The target is a DUF1413 domain-containing protein from Eubacteriales.

Target sequence: MDLLSRAIGRLETLDSNTQFILEDLFTSKEWSNLQNLNQTYSLGRSFKKVVDLNVLSVEALPDNGGTQRYKKI

Starting nanobody binder, numbered sequentially along the chain: QWQLVESGGGLVQAGGSLRLSCTASGFTGSNYNAGWYRQTAGNEREWVAFINSGGGSLYADSVKGRFTISRDNAKNTVYLQMNSLKPEDTAVYYCAAQQKYSDPRWHWGQGTPVTVSS

Structure prediction before any mutation:
């Protein structure tokens, strides 16, 4: 299963109004492995594209200069 | 109650094509998001494609350039055109739909099996 499909499946388990970043959908070990493989940026861009298509139960929160934040609806 | 019914699955040779259909009922109008997933025995469901109510679409990397999701709002039907099929595409294909701001839960069909023989 690809990483984007995994993130999509995991966000559906979050409670309504939970704020999160993409990293929160992965364990610390999983995220460290993604960092070591230089995959976190491309995954973040891909996840944001799906959110922007308006097909997920999440909203992108306003940019605060840091990591893109989301809210589960 | 929301109902999604998939059809169009079957047996096809590698390199062939198949068109899946998903007819939705119980949704209000055509303002819903839809997608296709697939699943093999003993594995988690894998996302394949999404299409929003306006026709914007995205694909999993494994199917980009080979599969096309589309919709016919007059028929409340979502399609998956599958070209250049590979044995790895063998799975049960599920349609899913949701109305994000009315009811954000995804609703699922029963699935339509696809077998790609080499």
């Amino acid at each position: 299963m690809d990483l984007l499909s995994r993130a999509i499946g995991r966000l559906e388990t979050l409670d309504s109004n939970t704020q999160f970043i993409l990293e929160d959908l992965f364990t610390s070990k999983e995220w460290s492995n993604l960092q070591n493989l230089n995959q976190t940026y491309s995954l973040g861009r891909s996840f944001k594209k799906v959110v922007d298509l308006n097909v997920l139960s999440v909203e992108a929160l306003p940019d605060n200069g840091g990591t893109q934040r989301y809210k589960k609806i | 109650q929301w109902q999604l019914v998939e059809s169009g699955g079957g047996l096809v040779q590698a390199g062939g094509s198949l068109r899946l259909s998903c007819t939705a009922s119980g949704f209000t109008g055509s303002n819903y998001n839809a997608g296709w997933y697939r699943q093999t025995a003993g594995n988690e469901r894998e996302w394949v494609a999404f299409i929003n109510s306006g026709g914007g679409s995205l694909y999993a990397d494994s199917v980009k350039g080979r599969f096309t999701i589309s919709r016919d709002n007059a028929k409340n039907t979502v399609y998956l055109q599958m070209n250049s099929l590979k044995p790895e595409d063998t799975a049960v294909y599920y349609c899913a739909a949701q109305q994000k701001y009315s009811d954000p839960r995804w609703h699922w069909g029963q699935g339509t099996p696809v077998t790609v023989s080499s």

All structures and binding effects here are computed predictions, so experiments might tell a different story.

What do the binder swaps S57->T, Q98->N and Y101->R do together? In the binder's CDR2 loop, S57 grazes target L53. In CDR3, Q98 hydrogen-bonds to the target's own S57, and Y101 brushes target N54, E59 and I73.

Result: Predicted binding is improved, and this candidate becomes the running best. N98 now hydrogen-bonds to the backbone of target V55, T57 still grazes target L53, and R101 finds no lasting partner. Binder E44 leaves target M1. The shorter amide at 98 may suit the target's backbone, though no swap is tested alone.

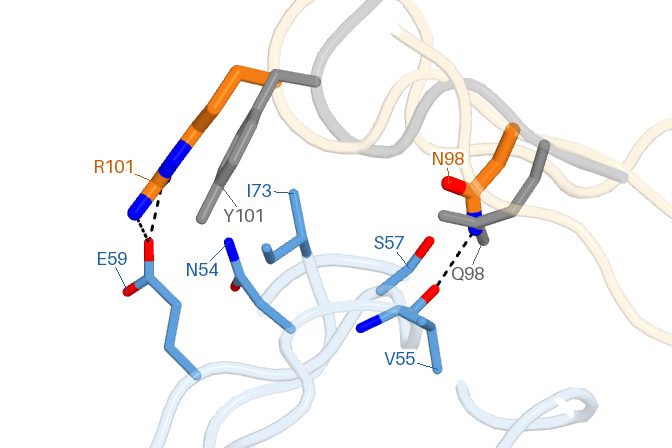
Y101->R and Q98->N with target N54, V55, S57, E59 and I73; old side chains are gray, new ones orange and target residues blue. Each close-up shows one of several predicted models, with close polar atoms joined by dashes; the description keeps to bonds found in a majority of the models.

How about L58->G with N98->H? Binder L58 rests against target K49, V50 and L53, while N98 holds the backbone of target V55.

Result: The modelled interface deteriorates sharply, and the binder can no longer be placed reliably. Removing leucine's bulk or replacing a small amide with a ring could be responsible.

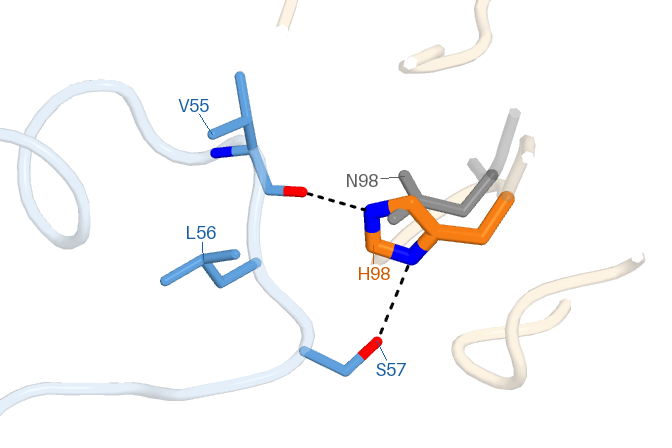
N98->H with target V55, L56 and S57.

What happens with N33->H in CDR1? This binder asparagine hydrogen-bonds to the backbone of target N54 and lies against target V55.

Result: Predicted binding is reduced. Histidine keeps both interactions and adds packing against target N54, so the contacts do not explain the decline.

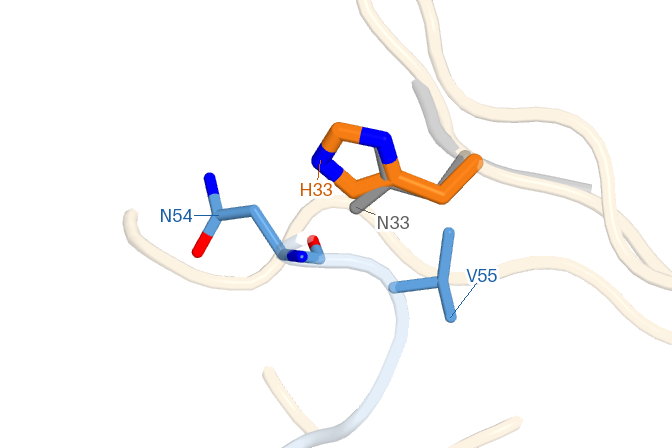
N33->H beside target N54 and V55.

How does the binder respond to F50->L, N52->R and R105->E? Its F50 covers a hydrophobic patch of target I8, V50, V55 and L56. Binder N52 sits against target L53 and bonds to its backbone, while R105 skims target S57.

Result: These swaps are predicted to weaken binding greatly, and no dependable binding mode emerges. Leucine may cover the patch less fully, and arginine may be too long for the backbone bond, but neither effect can be separated from the charge reversal at 105.

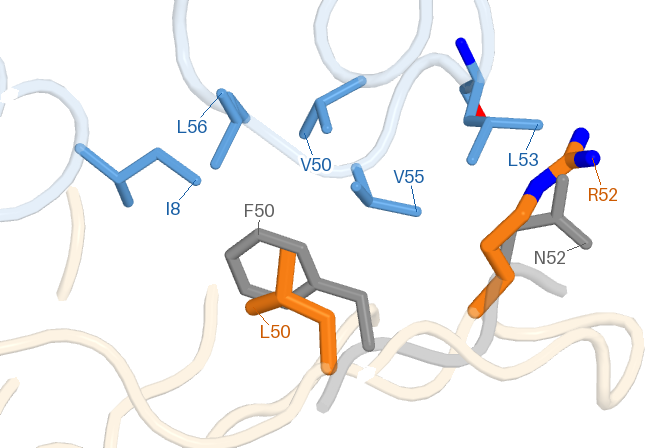
F50->L and N52->R with target I8, V50, L53, V55 and L56.

What about N98->F, R101->Y and R105->A, all in CDR3? Binder N98 bonds to the backbone of target V55, R101 has no consistent contact, and R105 only just reaches target S57.

Result: Predicted binding is much reduced, and the binder's placement is uncertain. Phenylalanine's side chain cannot replace asparagine's hydrogen bond, which makes position 98 a plausible suspect.

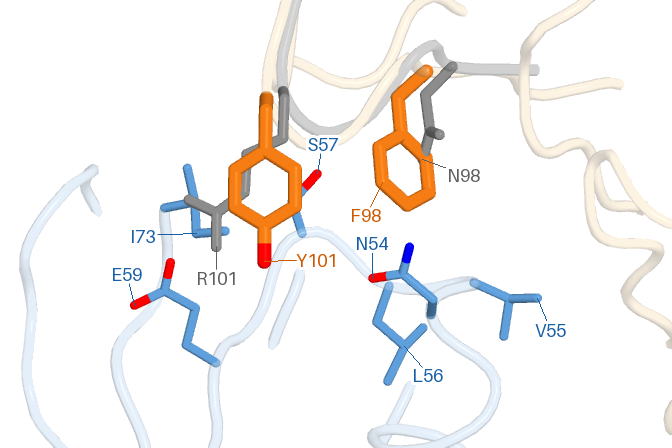
N98->F and R101->Y with target N54, V55, L56, S57, E59 and I73.

What does G56->R do in CDR2? The binder's glycine makes only glancing contact with target L53.

Result: The modelled interface deteriorates. Arginine hardly engages target L53 either, and binder L58 loses its packing against that residue. A long side chain here may shift the loop.

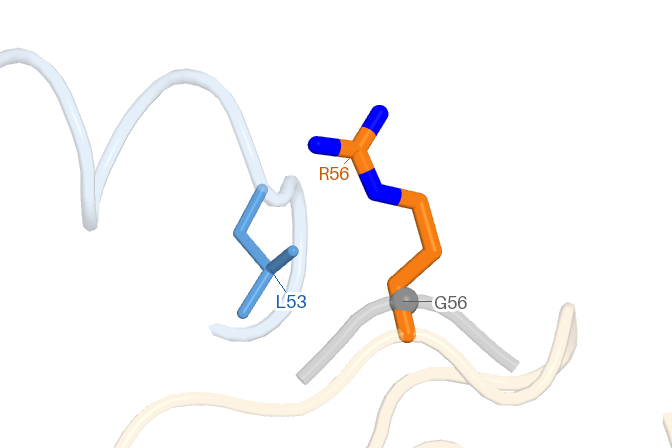
G56->R near target L53.

What comes of combining F50->G, N52->D and L58->V? Binder F50 covers the hydrophobic patch, N52 bonds to the backbone of target L53, and L58 leans on target K49, V50 and L53.

Result: The combination is predicted to weaken binding. G50 and D52 make only faint contacts, while the new valine still meets target V50 and L53. Binder Y37 gains a hydrogen bond to target E12, but binder N98 and K100 lose their bonds to the target backbone. Trimming CDR2 may therefore change how CDR3 sits as well.

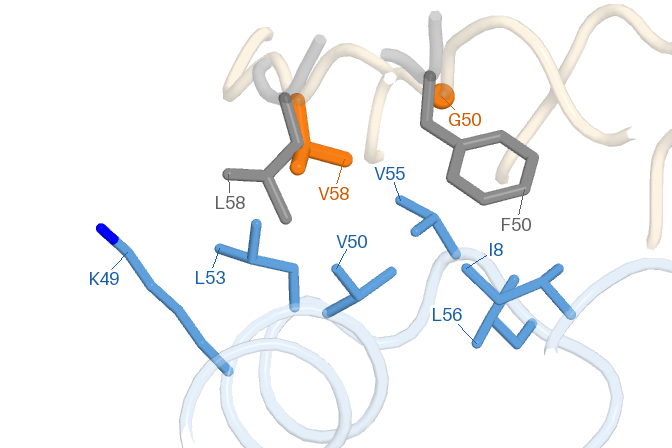
L58->V and F50->G with target I8, K49, V50, L53, V55 and L56.

How does an aromatic ring fare, with G56->F? Binder G56, which has no side chain, lies just within reach of target L53.

Result: Predicted binding is greatly reduced. F56 settles against target L53, but binder N52 and L58 lose their hold on it, including the backbone hydrogen bond. New framework contacts with target D2, R10 and E12 do not compensate. As with arginine, bulk at 56 appears to disturb its neighbors.

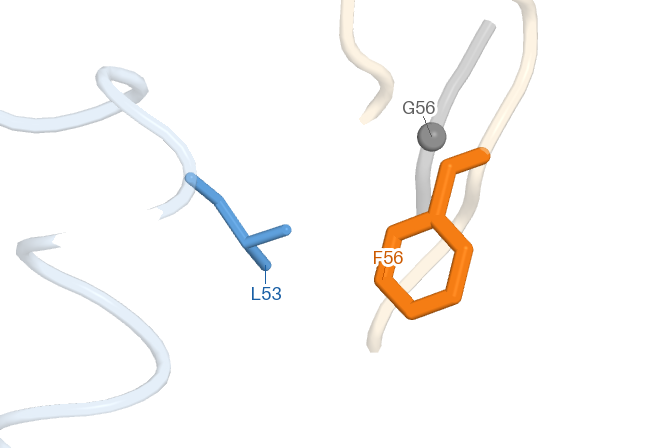
G56->F near target L53.

What if T57->S restores the binder's original serine? The threonine only brushes target L53.

Result: Predicted binding is essentially unchanged, and the running best keeps T57. Serine makes the same light contact, suggesting that the first candidate's gain came from the swaps at 98, 101 or both.

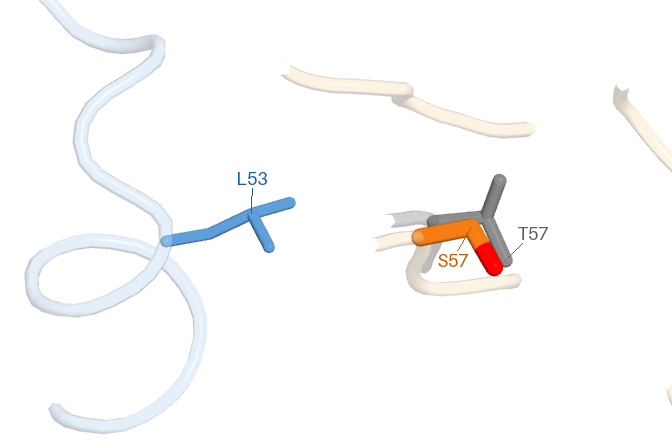
T57->S near target L53.

What follows from L58->E with K100->R? Binder L58 contacts target K49, V50 and L53. K100 hydrogen-bonds to target N54 and the backbone of target L56 and V58, and lies against target N54, L56 and I73.

Result: The modelled interface improves, and both swaps join the running best. E58 keeps leucine's partners, and R100 keeps the backbone bonds and the packing against target N54. Binder D61 and S62 gain hydrogen bonds to target D2, while binder P104 loses its bond to target S57. Glutamate may complement the positive charge of target K49, and arginine is well suited to bonding with backbone oxygens, so either swap could contribute.

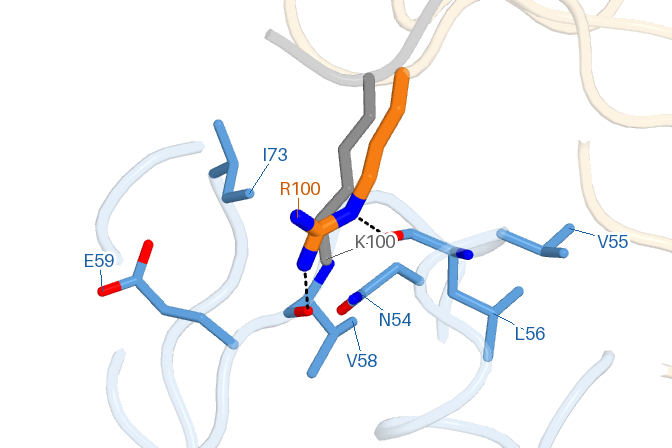
K100->R with target N54, V55, L56, V58, E59 and I73.

What does N98->F do by itself? The binder's asparagine still hydrogen-bonds to the backbone of target V55.

Result: This swap is predicted to weaken binding severely. F98 presses against target V55 and L56 without the bond. Binder P104 regains its bond to target S57, but binder D61 and S62 lose contacts with target D2. Hydrophobic contact seems a poor substitute for a small polar group here.

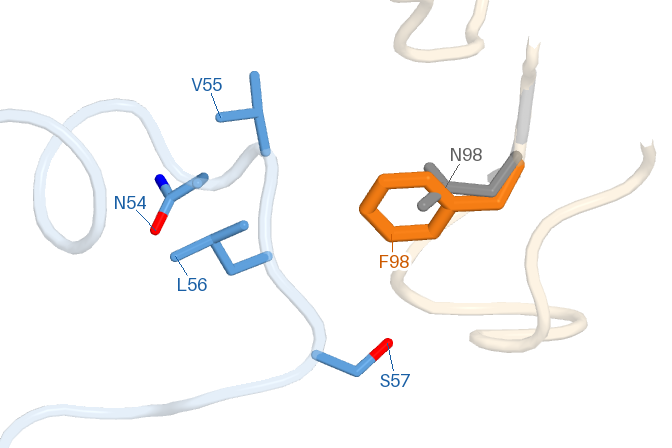
N98->F with target N54, V55, L56 and S57.

How do R100->I and P104->Q play out? Binder R100 touches target N54 and bonds to the backbone of target L56 and V58, while P104 grazes target S57.

Result: Predicted binding is sharply reduced, with no trustworthy arrangement of the complex. Isoleucine has no side-chain hydrogen-bond donors, a likely cost, though losing proline could also loosen CDR3.

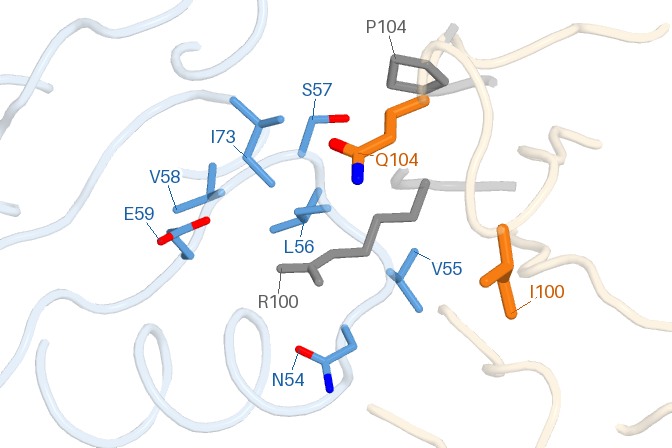
R100->I and P104->Q, laid onto the earlier design's pose, with target N54 through E59 and I73.

What about N33->D, R100->G and R101->Y? Binder N33 rests on target V55, R100 holds the backbone of target L56 and V58, and R101 has no regular partner.

Result: The modelled interface deteriorates greatly, leaving the new contacts unclear. Glycine removes the side chain that bonds from position 100, which may explain the drop, although the other swaps could share the blame.

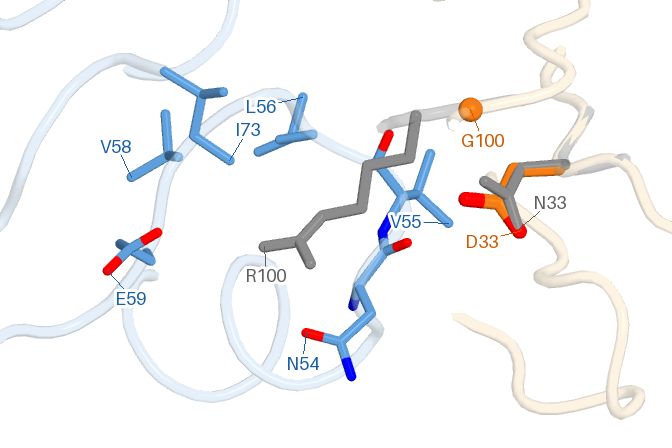
R100->G and N33->D, laid onto the earlier design's pose, with target N54, V55, L56, V58, E59 and I73.

Where do N33->F, F50->V and G56->A lead? Binder N33 meets target V55, F50 spans target I8, V50, V55 and L56, and G56 skims target L53.

Result: Predicted binding is again much reduced, and no convincing docked position appears. Valine may be too small for the patch, but larger residues at 33 and 56 have each been unfavorable alone too.

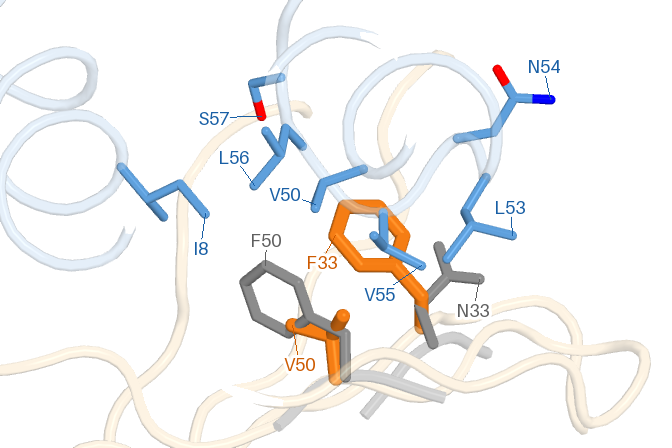
F50->V and N33->F with target I8, V50 and L53 through S57.

What is the effect of F50->R, G56->Q and W106->L? Binder F50 sits on the hydrophobic patch, G56 brushes target L53, and W106 lies against target V55.

Result: The trio is predicted to weaken binding drastically, and the binder's orientation is unresolved. Putting a charge on a nonpolar patch is probably costly, as may be shrinking W106 or enlarging G56.

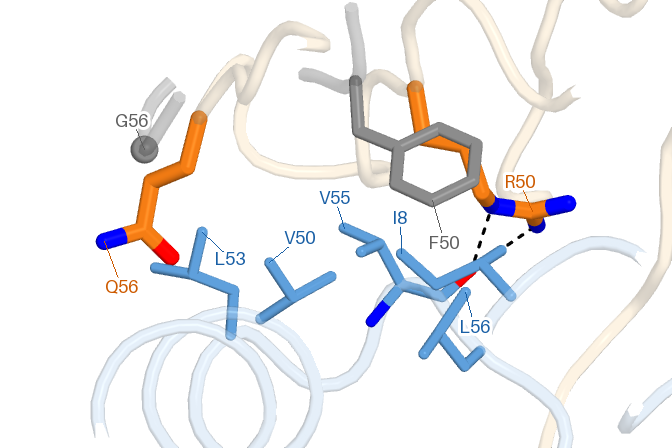
F50->R and G56->Q with target I8, V50, L53, V55 and L56.

How do the chemically similar replacements F50->W, E58->D and R100->K fare? Binder F50 covers the patch, E58 contacts target K49, V50 and L53, and R100 bonds to the backbone of target L56 and V58.

Result: The modelled interface deteriorates severely, with no reliable structure to inspect. Lysine made those backbone bonds in earlier designs, so suspicion falls more on the bulkier tryptophan or the shorter aspartate.

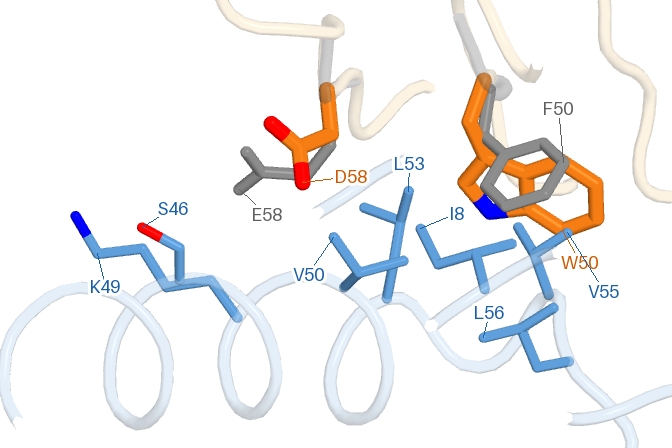
F50->W and E58->D, laid onto the earlier design's pose, with target I8, S46, K49, V50, L53, V55 and L56.

What happens with E58->G alone? The binder's glutamate lies along target K49, V50 and L53.

Result: Predicted binding is improved, and G58 enters the running best. Glycine only grazes target L53, and binder N52 stops packing there but keeps its backbone bond. In the framework, Y37 gains a hydrogen bond to target E12 and D61 reaches target L4. Removing the side chain may let the binder settle differently. This also points to N98->H as the likelier problem in its earlier pairing with L58->G, though the surrounding sequence differed.

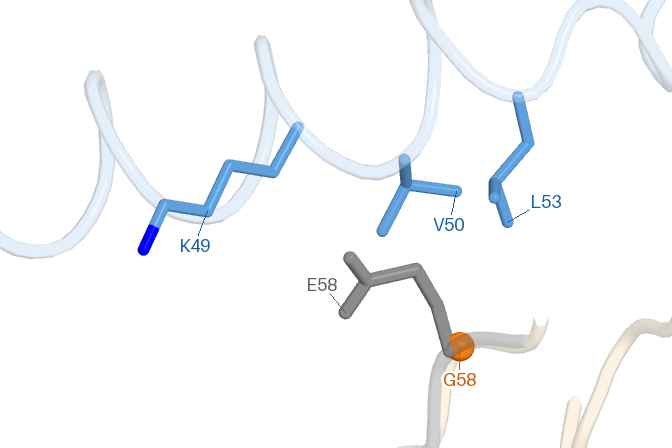
E58->G with target K49, V50 and L53.

What does N52->Y do? This binder asparagine hydrogen-bonds to the backbone of target L53.

Result: The swap is predicted to weaken binding greatly, and the complex cannot be modelled with confidence. Tyrosine is probably too large to reproduce the short amide's bond.

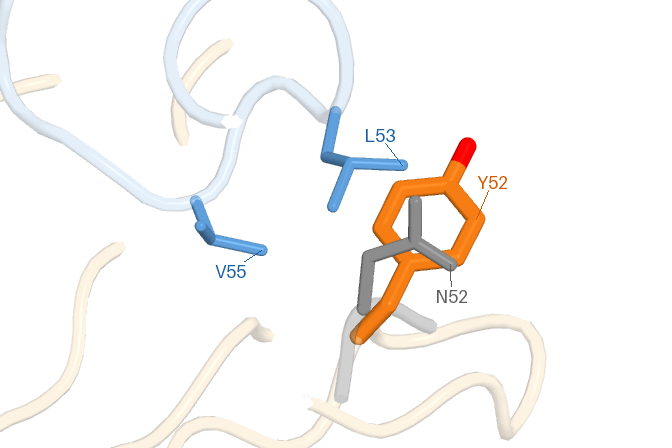
N52->Y with target L53 and V55.

The best design overall is the E58->G candidate. Relative to the start, it carries S57->T, L58->G, Q98->N, K100->R and Y101->R, and its predicted binding is greatly improved, with a confidently modelled interface.

Final sequence: QWQLVESGGGLVQAGGSLRLSCTASGFTGSNYNAGWYRQTAGNEREWVAFINSGGGTGYADSVKGRFTISRDNAKNTVYLQMNSLKPEDTAVYYCAANQRRSDPRWHWGQGTPVTVSS

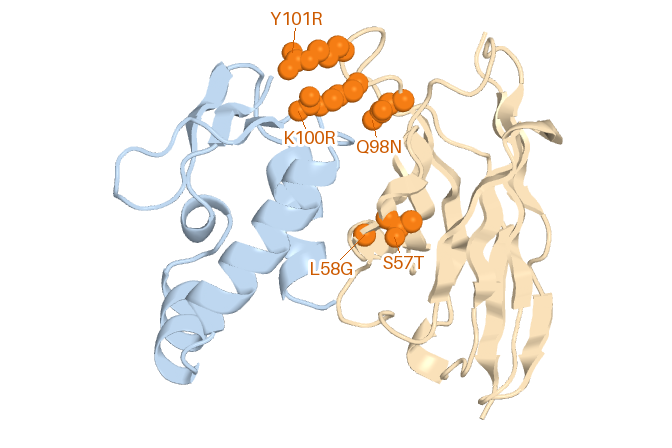
The whole final complex, with the target pale blue, the binder pale orange and side chains that differ from the start as orange spheres.

For this target, the predictions favor a binder that covers the hydrophobic patch of I8, V50, V55 and L56 while hydrogen-bonding to the target backbone from L53 to V58. Phenylalanine at binder position 50 supplies the cover, helped by W47 and W106. Every candidate replacing it fares worse, though always alongside other swaps. The backbone bonds come from small amides at binder positions 52 and 98 and a long, positively charged donor at 100. Around this core, binder Y37 and W106 bond to target E12, and binder D61 and S62 to target D2.

The predictions also favor asparagine at binder position 33, glycine at 56 and 58, and either serine or threonine at 57. They argue against bulk at 56, rings at 33, 52 or 98 and, less directly, the loss of side-chain donors at 100. In these models, extra packing does not pay when it costs a hydrogen bond to the target's backbone.